Scientist: A loop phenylalanine stands out at this site on ribosome-binding factor A from Bdellovibrionota.

The target sequence is: MAKKSFKKEKYTERLVLEINSFLRTGASDPRLSFLSVTKVEMSVDYSYADIYWDTFDISRRGDCKKAIEAAAPKIRSQLAKVLQVRQVPELRFVYDSQFVEEQKISDLLNSEKELGKSFSDDDSNEDEE

The starting nanobody is: EVQLVESGGGQVETGGSLRLSCQASGSVSSIFVMAWFRQRPGKEREFVATIDMKRPATTYGSSVKGRFTISRDNAKSTVYLQMNSLKPEDTAVYYCYAKGLKSRSWGQGTQVTVSS

This is the structural model for those sequences.
């Protein structure tokens, strides 16, 4: 069993939930409606947390970065209240490019299918030579 | 965890309307944002619209603003895309997308074809 990481995993999962809840219900900045926290990674000593985030609309990444960084003090304050802890890690925001990379790969594969004319499922029966 | 099923696609004439639906199942209570994307022939998948599942917030891509409306029915775990004043440029495969606490899910897509 993964006993060494269970407590940290539960804590980071709760951070993801609570930060997203704040972004959805507690924050007034409209730029935050395009932003989501995707995961949290804690330092070994719990002194800081890397908060990974993305946005649906890549063209708004810069505005979203500014917005979440500006919200950091309120996010920390809300986390301290909700988690009932005296020490909340310092928050560092990291853009998560995974969604964009997955989109690019998917688009490339679809392009190759169109060029290869695989609509007939040609491998189903006849192999050309 | 979360499965998405789109419906409502089809063929329609220029100026017509269609309504797409996307029903979510599985761990739906963890979903906090849903969105529509589309992939036009020969183009990259592009953002169309998004809706916050917790508060009244929506956003649209510039090419569809004013013509398309995203809405939700949380009781049915369903998101809709009302598409009005359709143009041939709107011809695409439309994909539903959901972000939840531990999951990101795509639907399989539904074809929309706008004929001139």
């Amino acid at each position: 069993m993964a006993k060494k990481s269970f407590k940290k995993e539960k804590y980071t999962e709760r951070l993801v939930l609570e930060i997203n809840s704040f972004l959805r219900t507690g924050a007034s900045d409209p730029r935050l409606s395009f932003l989501s926290v995707t995961k949290v990674e804690m330092s070994v000593d719990y002194s800081y947390a890397d908060i990974y985030w993305d946005t649906f609309d890549i063209s708004r990444r810069g505005d979203c970065k500014k917005a979440i960084e500006a919200a950091a003090p309120k996010i920390r304050s809300q986390l301290a209240k909700v988690l009932q802890v005296r020490q909340v890690p310092e928050l560092r925001f990291v853009y998560d490019s995974q969604f964009v990379e997955e989109q690019k790969i998917s688009d490339l594969l679809n392009s190759e299918k169109e060029l290869g004319k695989s609509f007939s499922d040609d491998d189903s029966n006849e192999d050309e030579e | 965890e979360v499965q998405l099923v789109e419906s409502g696609g089809g063929q329609v004439e220029t100026g017509g309307s269609l309504r797409l639906s996307c029903q979510a199942s599985g761990s739906v209570s963890s979903i906090f944002v849903m969105a529509w994307f589309r992939q036009r022939p020969g183009k990259e998948r592009e953002f169309v619209a998004t809706i916050d599942m917790k508060r009244p917030a929506t956003t649209y891509g510039s090419s569809v603003k004013g013509r398309f409306t995203i809405s939700r029915d949380n009781a049915k775990s369903t998101v809709y895309l009302q598409m009005n004043s359709l143009k041939p440029e709107d011809t695409a495969v439309y994909y539903c997308y959901a972000k939840g606490l531990k999951s990101r899910s795509w639907g399989q897509g539904t074809q929309v074809t706008v004929s001139s």

Colleague: That is target Phe56, which binder Val33, Phe37, Phe47 and Thr50 help surround. Structures and outcomes here are all computed, not measured. Numbering runs sequentially along each chain, and edits are always in the binder.

Scientist: Val33 touches target Arg24 and Phe56, and Leu101 touches target Val16 and Leu17. Is Val33Leu+Leu101Ser worth pursuing?

Colleague: No, it is predicted to bind worse, and no reliable pose emerges. Serine probably covers that greasy helix patch poorly, though either edit could be responsible.

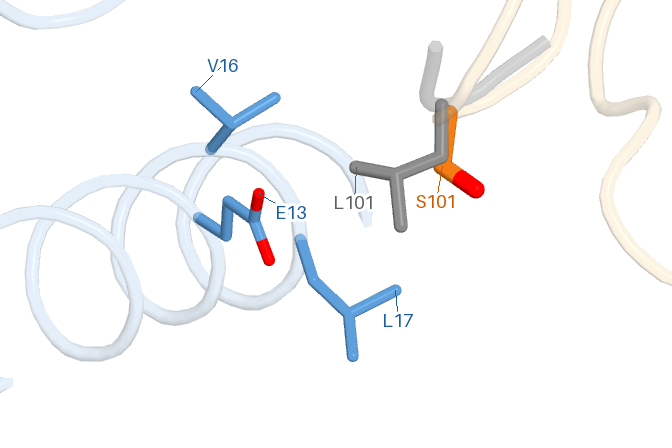
Leu101Ser overlaid on the earlier pose near target Glu13, Val16 and Leu17, with the old side chain gray, the new orange and target residues blue. The close-ups each come from a single predicted structure, whose polar contacts are dashed; the discussion ignores those that don't recur across predictions.

Scientist: Lys54 lies against target Arg24, while Arg104 touches target Thr38 and pairs with Asp54 and Asp96. Does Lys54Glu+Arg104His improve or worsen binding?

Colleague: It worsens predicted binding, leaving the pose uncertain. Histidine, shorter and mostly neutral, may be unable to replace arginine's salt bridges.

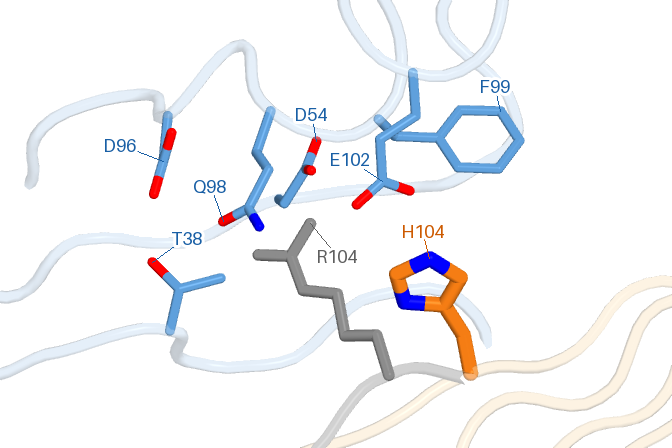
Arg104His with target Thr38, Asp54 and Asp96.

Scientist: Arg55 touches target Arg24 and hydrogen-bonds to its backbone and Leu23's. Lys99 meets target Asp54 and Phe56. Does Arg55Tyr+Lys99Gln leave affinity intact?

Colleague: Predicted affinity actually increases, so both edits carry forward. Tyr55 rests on target Ser21 and Thr25, and Gln99 hydrogen-bonds to target Ser36 and the Val37 backbone. A neutral amide may suit that strand, and losing a positive charge beside Arg24 may help.

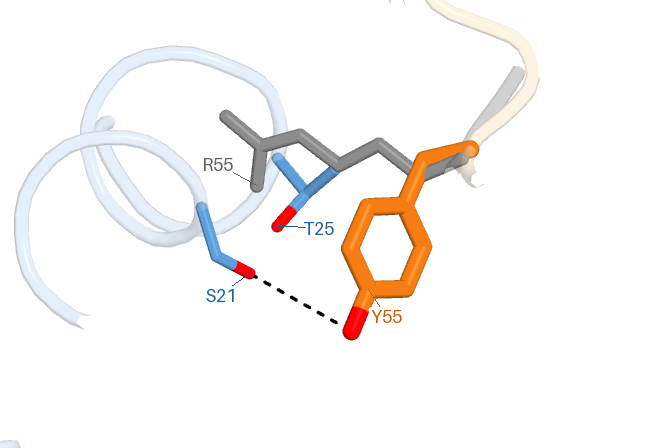
Arg55Tyr with target Ser21 and Thr25, the old binder overlaid on the new pose.

Scientist: Phe32 now sits on target Val16, Leu17 and Asn20, and Val33 on Phe56. How does Phe32Tyr+Val33Ile compare with the best design so far?

Colleague: It outperforms it in the prediction, and both edits stay. Those contacts persist, and Tyr32 adds a hydrogen bond to the target's Val37 backbone. That hydroxyl may anchor the ring, while isoleucine may fit Phe56 more snugly.

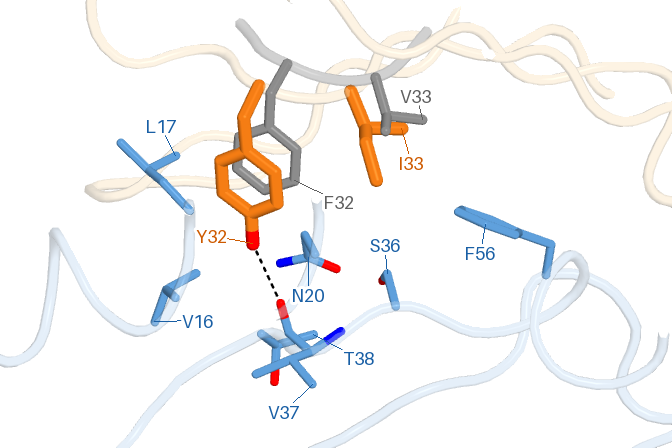
Phe32Tyr+Val33Ile with target Val16, Leu17, Asn20, Val37 and Phe56.

Scientist: Tyr32 has that bond, and Lys102 forms salt bridges with target Glu9 and Glu13. Is Tyr32Phe+Lys102Leu worth pursuing?

Colleague: No, modelled binding is worse. Phe32 keeps the packing without the hydrogen bond, and Leu102 only grazes Glu13. Either polar loss could explain it.

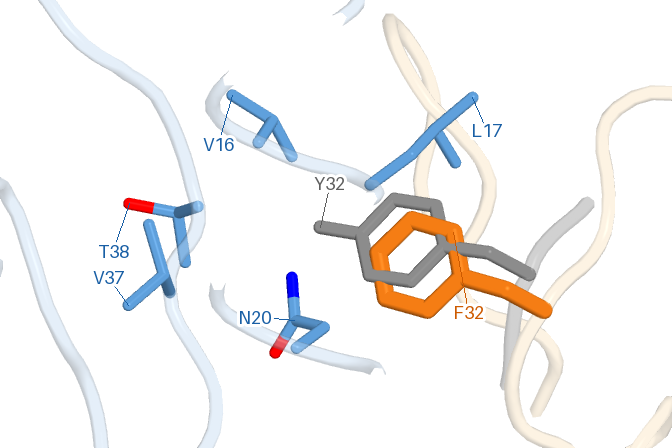
Tyr32Phe with target Val16, Leu17, Asn20 and Val37.

Scientist: Asp52 now just brushes target Arg24, and Tyr55 rests on Ser21 and Thr25. Does Asp52Trp+Tyr55Gly help or hurt?

Colleague: It improves predicted binding and becomes the best design so far. Trp52 spreads across target Asn20, Ser21 and Arg24, Gly55 makes no lasting contact, and binder Lys54 reaches target Leu17. The broad ring probably covers the helix well, with glycine perhaps making room.

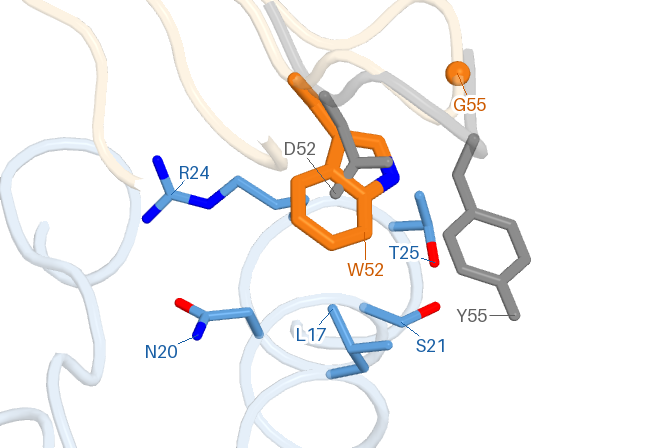
Asp52Trp+Tyr55Gly with target Leu17, Asn20, Ser21, Arg24 and Thr25.

Scientist: Thr50 touches target Phe56, and Lys102 pairs with Glu9 and Glu13. Does Thr50Pro+Lys102His preserve affinity?

Colleague: No, predicted affinity drops. Pro50 skims target Ser33 and Phe56, and His102 holds only a hydrogen bond to Glu13. Nearby binder residues 54, 57 and 59 lose contacts too, so proline may distort CDR2.

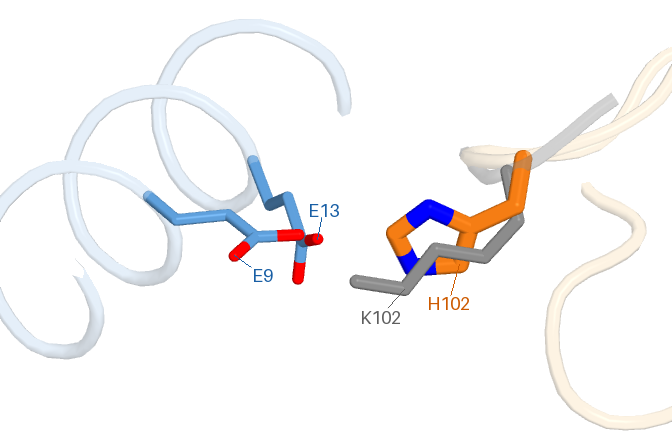
Lys102His with target Glu9 and Glu13.

Scientist: Ile33 touches target Phe56, while Tyr97 now has no consistent contact. How does Ile33Lys+Tyr97Lys compare?

Colleague: It falls far short in the prediction, with no dependable pose. Burying charge beside Phe56 is probably costly, and Tyr97 may support the binder's own structure.

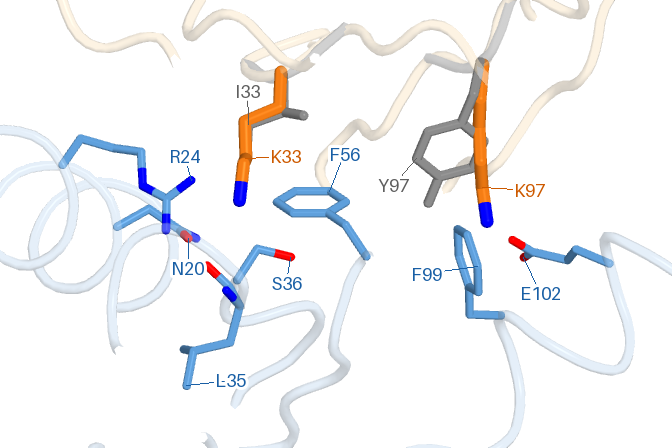
Ile33Lys+Tyr97Lys overlaid on the earlier pose near target Arg24, Phe56 and Phe99.

Scientist: Tyr32 links the target's helix and strand, and Ile33 meets Phe56. Is Tyr32His+Ile33Phe worth pursuing?

Colleague: No, it is expected to bind far worse. His32 barely reaches target Val16, and Phe33 leaves Phe56 for Asn20, Arg24 and Ser36. Histidine may be too short for one position and phenylalanine too bulky for the other.

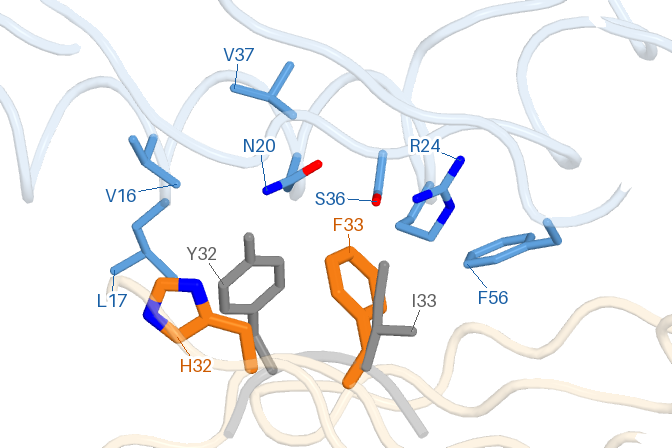
Tyr32His+Ile33Phe with target Val16, Asn20, Arg24, Ser36 and Phe56.

Scientist: Trp52 covers target Asn20, Ser21 and Arg24, and Lys54 touches Leu17. Does Trp52Ile+Lys54Leu improve or worsen binding?

Colleague: It greatly worsens predicted binding, and the pose is unresolved. Being hydrophobic may not suffice, since isoleucine lacks tryptophan's broad, flat face.

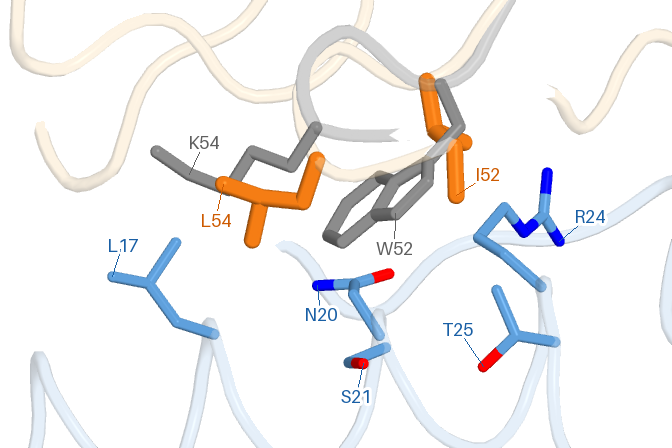
Trp52Ile+Lys54Leu overlaid on the earlier pose near target Leu17, Asn20, Ser21 and Arg24.

Scientist: Ala57 touches target Arg24, and Arg104 meets Thr38 and Asp96. Does Ala57Asp+Arg104Thr leave affinity intact?

Colleague: No, computed affinity drops steeply. Asp57 of the binder gains a salt bridge with Arg24, but Thr104 trades both partners for a hydrogen bond to target Glu102. The new charge pair apparently cannot make up for the old.

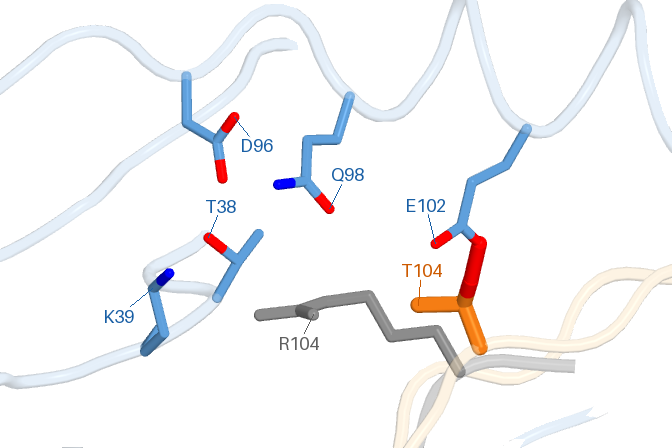
Arg104Thr with target Thr38, Asp96 and Glu102.

Scientist: Tyr32 bonds to the target's Val37 backbone, and Tyr97 lacks a regular partner. How does Tyr32His+Tyr97Gly compare?

Colleague: It is predicted to fall far short. His32 touches target Leu17 and hydrogen-bonds to Asn20, but loses Val16 and Val37, while Gly97 hardly meets Phe56. Binder Gln99 loses its hydrogen bond and Arg104 its salt bridge, so glycine may loosen CDR3.

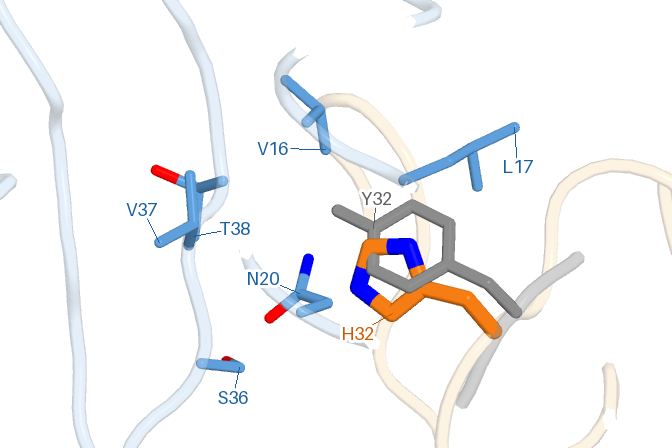
Tyr32His with target Val16, Leu17, Asn20 and Val37.

Scientist: Ile33 contacts target Phe56, and Arg104 contacts Thr38 and Asp96. Is Ile33Val+Arg104Pro worth pursuing?

Colleague: No, modelled binding is far worse. The pose shifts, Val33 only brushes target Arg24, Pro104 finds no stable partner, and binder Lys102 loses its salt bridges. Valine served in earlier designs, so proline is the likelier cause.

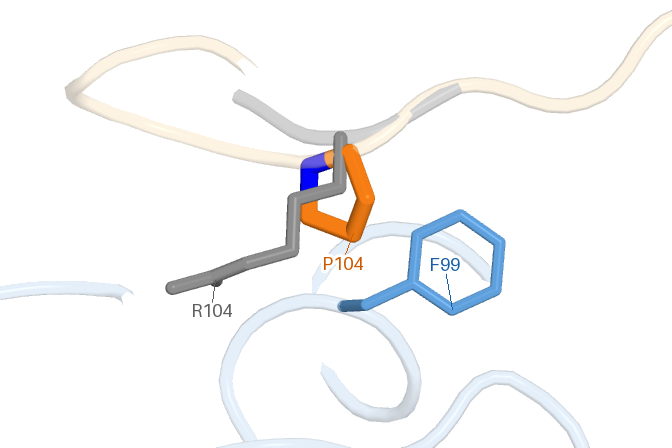
Arg104Pro with target Phe99, the old binder overlaid on the new pose.

Scientist: Trp52 lies along the target's helix, and Arg104 pairs with Asp96. Does Trp52Asp+Arg104Asn help or hurt?

Colleague: It hurts predicted binding badly. Asp52 touches only target Arg24, and Asn104 hydrogen-bonds to target Gln98 instead of Asp96. Losing both helix coverage and a charge pair plausibly explains it.

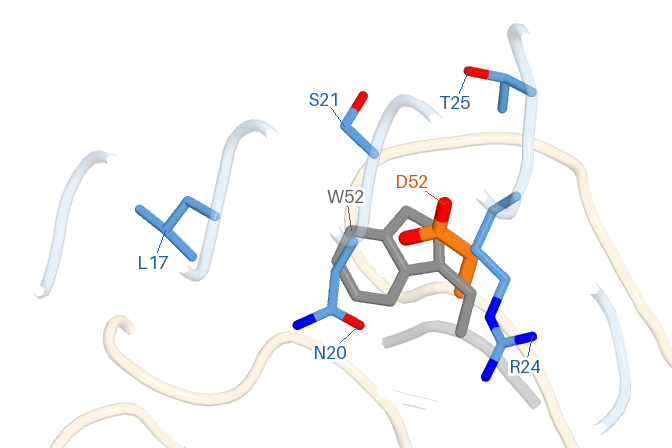
Trp52Asp with target Asn20, Ser21 and Arg24.

Scientist: Gln99 hydrogen-bonds to target Ser36, and Arg104 meets Thr38 and Asp96. Does Gln99Gly+Arg104Asn preserve affinity?

Colleague: No, predicted affinity plunges, with no trustworthy pose. CDR3 probably loses its hold on the target's strand and Asp96 together.

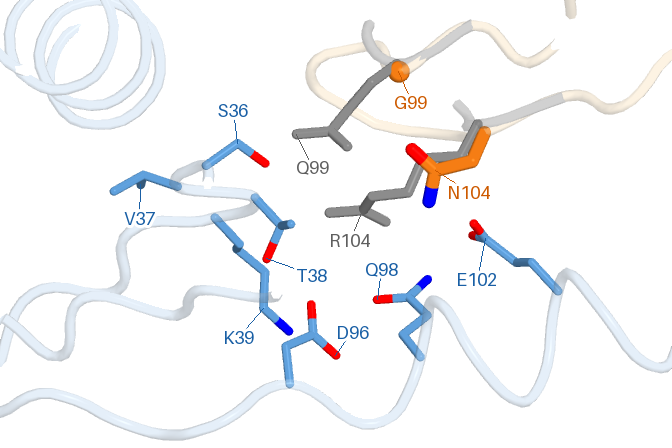
Gln99Gly+Arg104Asn overlaid on the earlier pose near target Ser36, Thr38 and Asp96.

Scientist: Which design is best overall?

Colleague: The one carrying Phe32Tyr+Val33Ile+Asp52Trp+Arg55Gly+Lys99Gln. It is predicted to bind far better than the start, with a confidently modelled interface.

Its sequence is: EVQLVESGGGQVETGGSLRLSCQASGSVSSIYIMAWFRQRPGKEREFVATIWMKGPATTYGSSVKGRFTISRDNAKSTVYLQMNSLKPEDTAVYYCYAQGLKSRSWGQGTQVTVSS

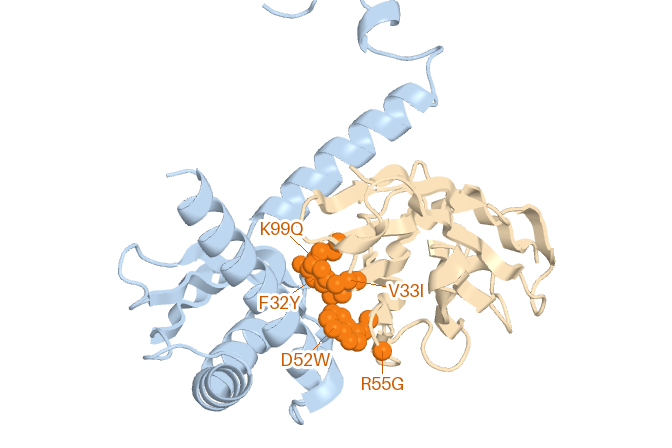
The final complex, target pale blue and binder pale orange, with side chains that differ from the start as orange spheres.

Scientist: What does this target want from a binder?

Colleague: Edits came in pairs, so individual credit is inferred. The predictions favor enclosing target Phe56 with uncharged side chains: Ile33, Phe37, Phe47 and Thr50. Along the target's helix they favor Leu101 and broad aromatics, with Tyr32 also bonding to the Val37 backbone and Trp52 alongside a small Gly55. They favor an amide at binder position 99 for target Ser36, and long positive side chains, Lys102 for target Glu9 and Glu13 and Arg104 for Asp96.

They disfavor shrinking the rings at binder positions 32 and 52, putting charge or a ring at 33, and proline at 50 or 104. Tyr97 seems worth keeping despite its lack of contact, and every design that replaces Lys102 or Arg104 is predicted to bind worse.